# A nanobody loop along the strands of a LytTR domain

The starting design was a nanobody that laid its CDR3 loop along a strand of its target, an HTH LytTR-type domain-containing protein from Runella sp.

Target: MIALTQPNLPAFTQLSLLGGHVRIDFCDIVFIEGQGNYTKFHTREGQRILTSKSLSFYRETLPAEFLRVHKSYFVNSLFIKALDKEVVLLTNEVSIPVSRRRRREIKLQTSLQKI

Starting nanobody: QVQLVESGGGLVQAGGSLRLSCAVSGRTSSDDSVGWFRQAPGKEREFVATIALLNDYTLYADSVKGRFTISRDTAKNMVFLQMNSLKIEDTALYYCAVSRELIYDAPPGPSVFDYWGQGTQVTVSS

Predicted structure:
């Protein structure tokens, strides 16, 4: 399959790569990792998808569910299992570091979702 | 814990063809990508081609598009680089490499790949 997406979703709910030849539903992305000039997308099925754009390139286009928890990470709030002082534990058992600067913001958003 | 062995290099006249093979052993996944890189003396390692194993999506360096084809044999865990219309500037040591990422976007640099073979020499003569 060229696309990693559900066929019924609108195009703006998807990350499109290579002019639309590869599409990934945002709801299938668990977290996003920046590494130098690359960005890695980690999917619910355990796939690691690399793009040649930096993390900051995606900041303006990511849906609101994606929280910037660290200079190198966005996490999809739909997959947050627990929040600790120093990490966010995700439903796939991955722990993502949380920077001191961003810790307060994540607590507010996580509390609102738990209500 | 991935091992890579390249073969099929040799001496060939300009305009000729050669097929490189990469035997991939150890723990691999359909979520991986396999690539070919090359390095001429005194130059940096340069991207040639990749294939994403999930869906066989391929990327090529501009310098080889239309001349080189990457492919694989899933049953034998082999990856190939068919090189046609060879030029003197294609002379290099060719490396096979594995990345744990699916690569669909623009050509990756060597830092994206964690496992490398020892290389096979391709020499193109006039």
């Amino acid at each position: 399959m060229i696309a990693l997406t559900q066929p019924n979703l609108p195009a703006f709910t998807q990350l499109s790569l290579l002019g639309g030849h590869v599409r990934i539903d945002f709801c299938d992305i668990v977290f996003i990792e920046g590494q130098g000039n690359y960005t890695k997308f980690h999917t619910r099925e355990g796939q690691r998808i690399l793009t040649s754009k930096s993390l900051s390139f995606y900041r303006e286009t990511l849906p609101a569910e994606f929280l910037r928890v660290h200079k190198s990470y966005f996490v999809n709030s739909l997959f947050i299992k627990a929040l600790d002082k120093e990490v966010v534990l995700l439903t796939n058992e991955v722990s993502i570091p949380v920077s001191r600067r961003r810790r307060r913001e994540i607590k507010l958003q996580t509390s609102l979702q738990k209500i | 814990q991935v091992q890579l062995v390249e073969s099929g290099g040799g001496l060939v006249q300009a305009g000729g063809s050669l097929r490189l093979s990469c035997a991939v052993s150890g723990r691999t996944s359909s979520d991986d990508s396999v690539g070919w890189f090359r390095q001429a003396p005194g130059k940096e390692r340069e991207f040639v081609a990749t294939i994403a194993l999930l869906n066989d999506y391929t990327l090529y360096a501009d310098s080889v598009k239309g001349r080189f084809t990457i492919s694989r044999d899933t049953a034998k865990n082999m990856v190939f680089l068919q090189m046609n219309s060879l030029k003197i500037e294609d002379t290099a040591l060719y490396y096979c490499a594995v990345s744990r990422e699916l690569i669909y976007d623009a050509p990756p640099g060597p830092s994206v790949f964690d496992y490398w073979g020892q290389g096979t020499q391709v020499t193109v003569s006039s």

Residues are numbered sequentially along each chain, not by an antibody scheme. Every structure here was computed, and every binding verdict is a prediction rather than a measurement.

The binder's L102 formed backbone-to-backbone hydrogen bonds with target R48 and L50. Nearby, binder E101 made a salt bridge to target K40, and binder Y104 rested on the target's hydrophobic L18, V22 and I49. CDR1 reached target Q47 and R48, while CDR2 met target L18.

Each step made substitutions in the reference, the best binder so far, and was compared with it.

## CDR3 on the central strand

Step 1, N55L+L102Y, was predicted to bind worse than the starting design. Binder N55 had no stable contact, whereas L102 lay against target Q47 and I49. The variant could not be placed reliably, so the cause remained unclear.

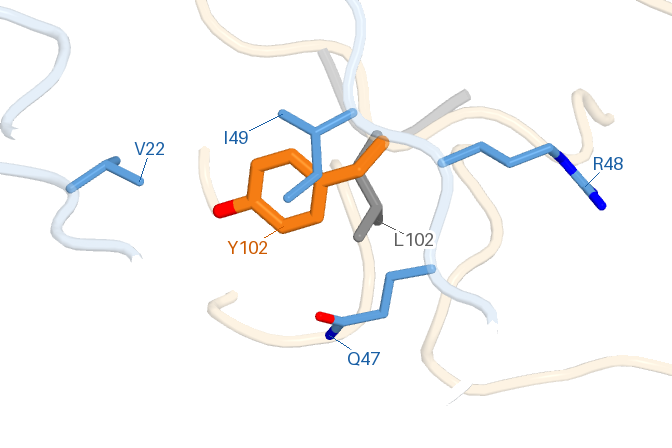
L102Y beside target V22, Q47, R48 and I49, with the old side chain gray, the new one orange and target residues blue. These views use one predicted model apiece and draw its polar contacts as dashes; only those that persist from model to model count as bonds in the text.

Step 2, N55S+R100Y+L102E, was labeled affinity-reducing in the prediction. Binder R100 had hydrogen-bonded to target R48 through its backbone. No dependable pose emerged, but a charged glutamate may be a poor replacement for leucine beside the target's nonpolar I49.

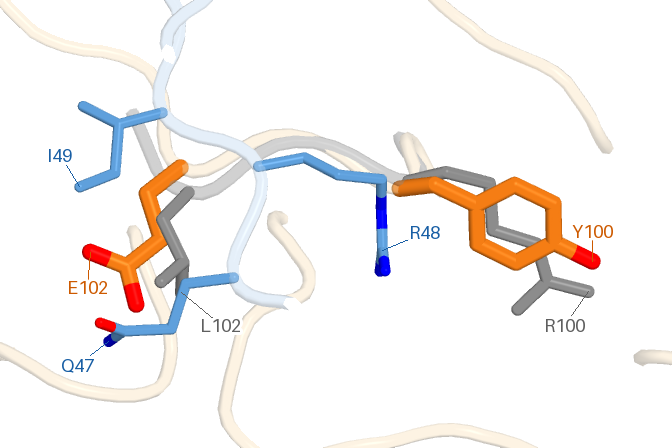
L102E and R100Y near target Q47, R48 and I49.

With L102F+D105Y+P108E, in step 3, the nanobody was expected to bind worse. Binder D105 had hydrogen-bonded to target S52, while P108 only grazed target Y38. Two new aromatic rings may have crowded the strand, though the modeled arrangement was too uncertain to tell.

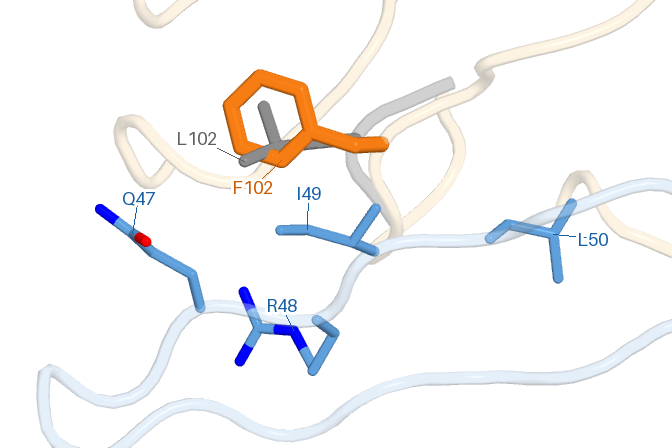
L102F laid onto the reference pose, with target Q47, R48, I49 and L50.

The bottom line on step 4, D105N+S111G+V112R, was poorer predicted binding. Binder S111 had skimmed target Y38, and V112 had nestled against target Y38 and L50. Putting a charge on that hydrophobic surface, or removing one from binder D105, could have hurt, but there was no trustworthy pose to check.

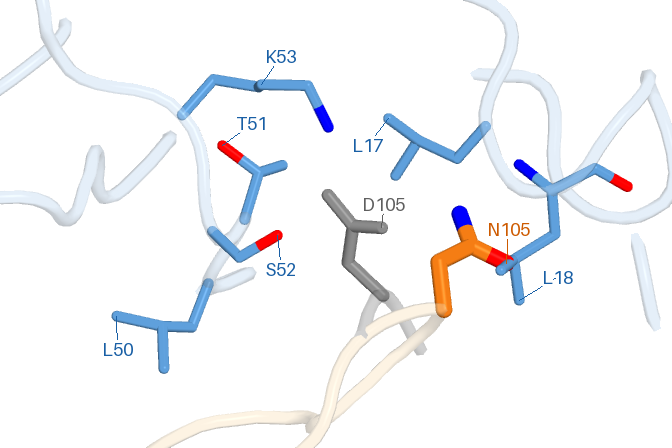
D105N laid onto the reference pose, near target T51, S52 and K53.

## Around the target's K40 and R48

In step 5, D32E was judged a better binder in the model and became the reference. The aspartate had formed a salt bridge with target R48, yet the longer glutamate held no lasting contact. The contacts did not explain the gain.

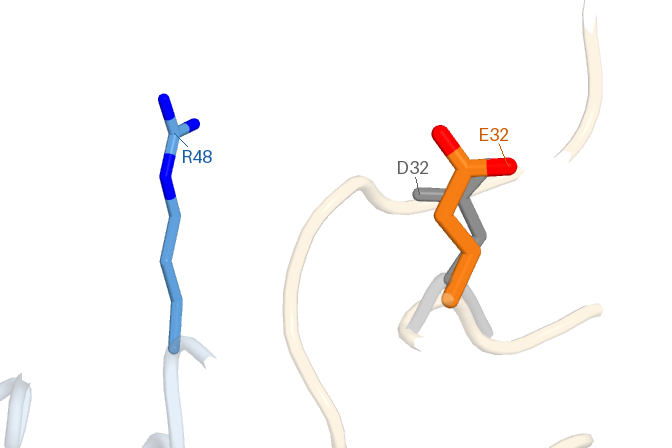
D32E with target R48.

The prediction marked step 6, L54D+R100K+L102K, as strongly affinity-reducing. Binder L54 and R100 had only brushed target Q47 and R48, respectively. Charging the well-packed position 102 therefore seemed the likeliest problem, although the variant's placement was unresolved.

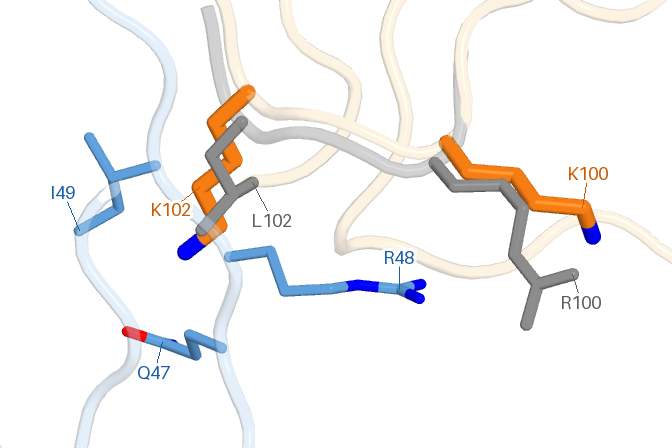
L102K and R100K near target Q47, R48 and I49.

Once D31N+E101W was made in step 7, the nanobody was expected to bind better, and both substitutions were kept. Tryptophan gave up the salt bridge to target K40 but still lay against K40, R48 and L50, and added H42 and I49. Its broad ring plausibly suited the long hydrocarbon stems of lysine and arginine.

Binder N31 stayed against target Q47 and gained a hydrogen bond to the target's G46 backbone, so either substitution could have helped. Elsewhere, packing grew at target L17, V22 and Q47, while binder D105 lost a hydrogen bond to target S52.

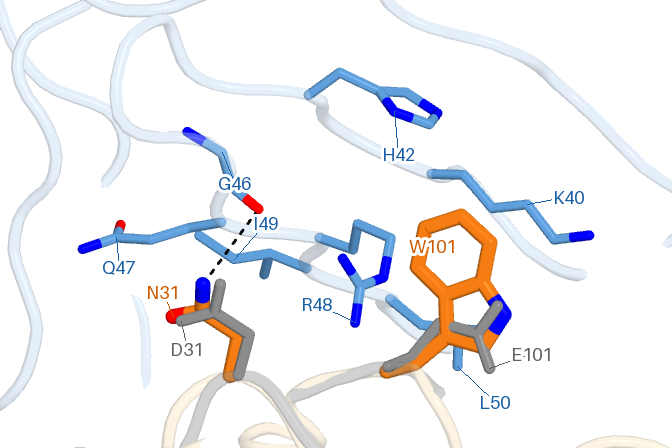
E101W and D31N among target K40, H42, G46, Q47, R48, I49 and L50.

## The patch at the target's L17, L18 and V22

Step 8, L102Y+Y104E+D105E, came down to poorer predicted binding. Binder Y102 preserved the backbone pairing, and E105 kept a salt bridge to target K53. Binder E104 hydrogen-bonded to the backbone of target G19, G20 and H21, but abandoned the tyrosine's packing on L18, V22 and I49. New polar bonds, which compete with water, may not have repaid that loss.

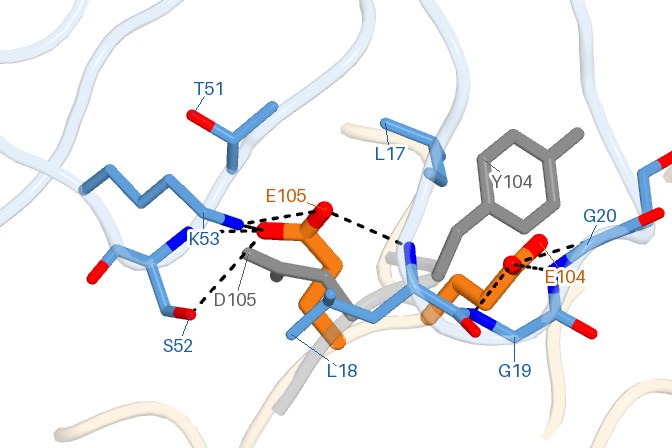
D105E and Y104E with target L17 through H21 and T51 through K53.

Set against the reference, Y57L+W101L in step 9 was predicted to bind about equally well and was not adopted. Binder L57 only brushed target L18 and V22, losing the tyrosine's hold on target H21. Binder L101 retained target K40, R48 and L50 but not H42 or I49. New contacts from binder A106 to target S52 and binder P107 to target Y38 may have compensated.

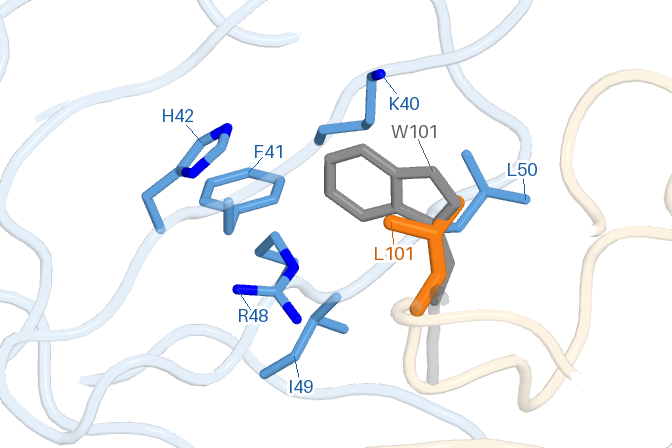
W101L with target K40, H42, R48, I49 and L50.

## CDR3 from the central strand to the target's N37 and Y38

The computed label for step 10, A52Q+R100Q+P108E, was strongly affinity-enhancing, and this variant became the reference. Where proline had hardly reached target Y38, binder E108 bonded to it through its backbone, and also packed against and hydrogen-bonded to target N37. Binder Q100 kept its backbone bond to target R48 while removing a nearby positive charge, probably easing repulsion. Binder position 52 had no persistent contact before or after.

Backbone bonds also appeared from binder Y104 to target L50, and from binder D105 and A106 to target S52, suggesting a better-seated loop. No substitution could be credited alone, and P108E had also been part of the unfavorable step 3.

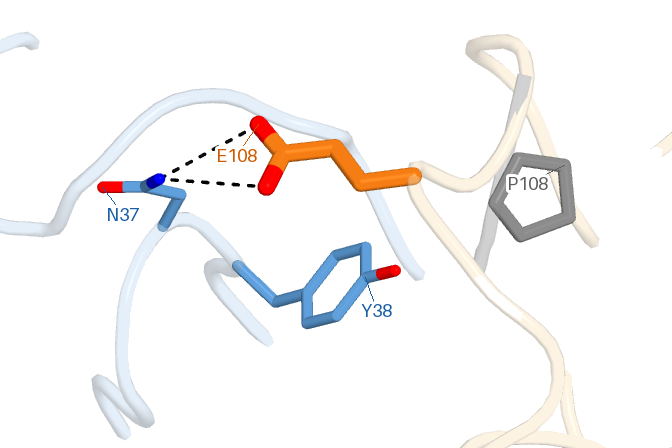
P108E near target N37 and Y38, with the old binder laid onto the new pose.

Given W101I+L102Y+D105N in step 11, the nanobody was expected to bind far worse. No reliable complex emerged. The substitutions removed the tryptophan's wide face, the leucine beside target I49 and the charge paired with target K53, any of which might have mattered.

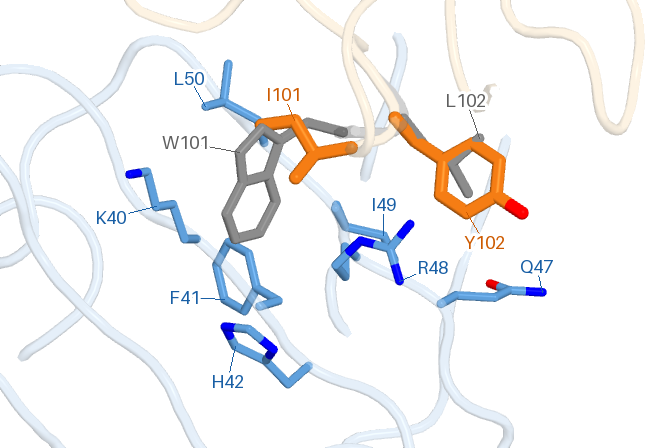
W101I and L102Y laid onto the reference pose, with target K40, H42 and Q47 through L50.

The verdict on step 12, L54S+I103V+D105Q, was much poorer predicted binding. Binder L54 had leaned on target Q47, and binder I103 on target L50. The new pose was uncertain, but smaller side chains offer less packing surface, and neutral glutamine cannot form the aspartate's salt bridge to target K53.

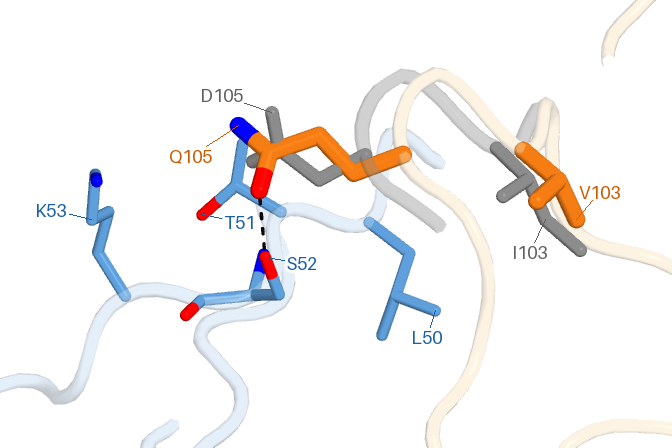
D105Q and I103V near target L50, T51, S52 and K53.

## Packing around the target's Y38 and L50

Step 13 compared L54F+V112I with the reference, and its modeled binding was judged worse. Binder F54 made only glancing contact with target Q47, where leucine had packed. Binder I112 met target Y38 and L50 just as valine had. Backbone bonds from binder D105 to target S52 and binder G109 to target Y38 disappeared, perhaps because extra bulk shifted the loop.

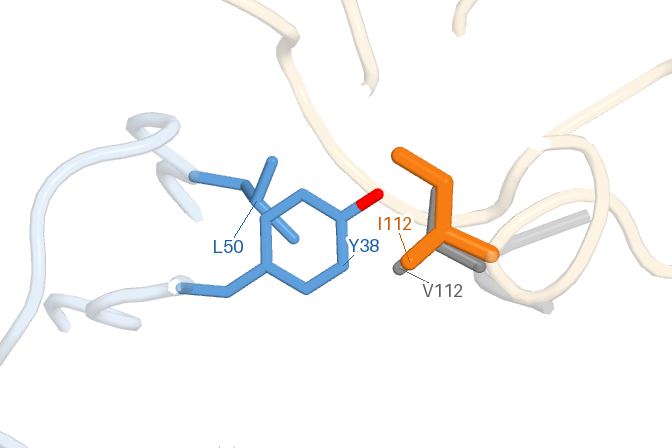
V112I with target Y38 and L50.

Step 14, I103F+E108P, was classed as sharply affinity-reducing in the model. Phenylalanine still met target L50, but the restored proline lost the glutamate's contacts with target N37 and Y38. The backbone bonds gained by binder Y104 and D105 in step 10 also vanished. Either substitution might have unseated the loop.

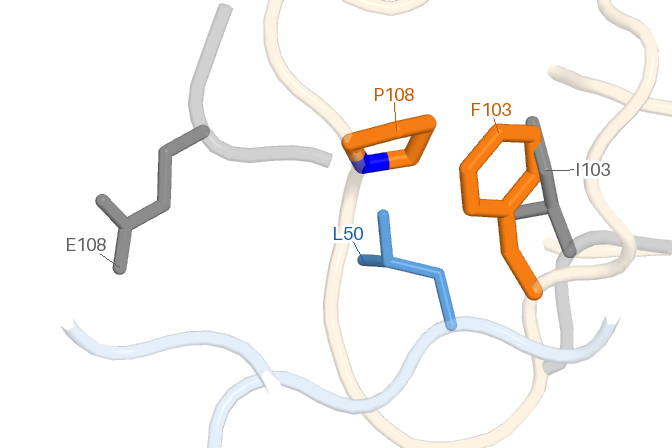
E108P and I103F with target L50, the old binder laid onto the new pose.

With I103L+Y104P+V112I, in step 15, binding was expected to be far worse. The variant had no convincing placement, but proline was the natural suspect. It lacks both the aromatic ring that covered target L17, L18, V22 and I49 and the amide hydrogen used in backbone pairing.

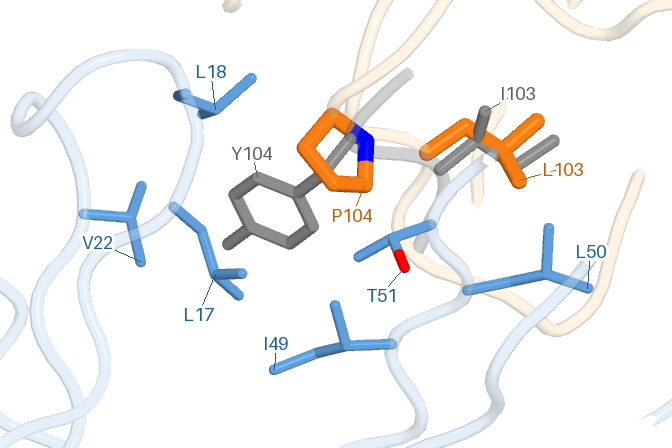
Y104P and I103L near target L17, L18, V22, I49 and L50.

The upshot of step 16, Y57D+E108P, was much poorer predicted binding. Binder D57 kept target L18 but lost V22, and binder P108 merely grazed target Y38 and S52, leaving N37 behind. Together with step 14, this suggested that E108 mattered, though neither step isolated it.

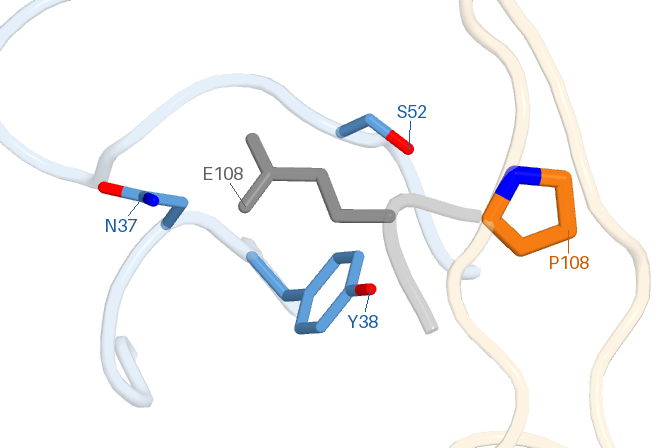
E108P with target N37, Y38 and S52.

## The whole interface

The best design came from step 10 and carried D31N+D32E+A52Q+R100Q+E101W+P108E. It was predicted to bind far better than the start, with a confidently modeled interface.

Final nanobody: QVQLVESGGGLVQAGGSLRLSCAVSGRTSSNESVGWFRQAPGKEREFVATIQLLNDYTLYADSVKGRFTISRDTAKNMVFLQMNSLKIEDTALYYCAVSQWLIYDAPEGPSVFDYWGQGTQVTVSS

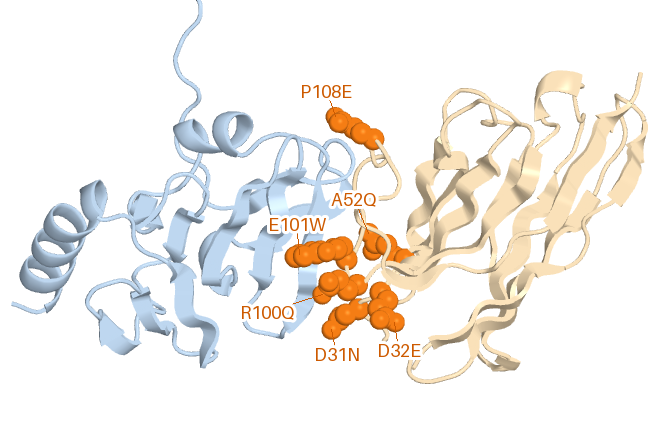
The final complex, with the target pale blue, the binder pale orange and side chains that differ from the start as orange spheres.

For this target, the predictions favored a CDR3 whose backbone paired with the target's R48–S52 stretch. On the binder, they favored a hydrophobic residue at 101 (tryptophan, or possibly leucine), aliphatic L102, I103 and V112, and aromatic Y104 on the hydrophobic patch. The preferred polar residues were neutral Q100 beside target R48, acidic D105 beside target S52 and K53, and E108 reaching target N37. Binder L54 and Y57 added packing from CDR2.

Mostly on the evidence of combined substitutions, the predictions argued against charge or aromatic bulk at binder position 102, losing the acid at 105, charge at 104 or 112, and proline at 104 or 108.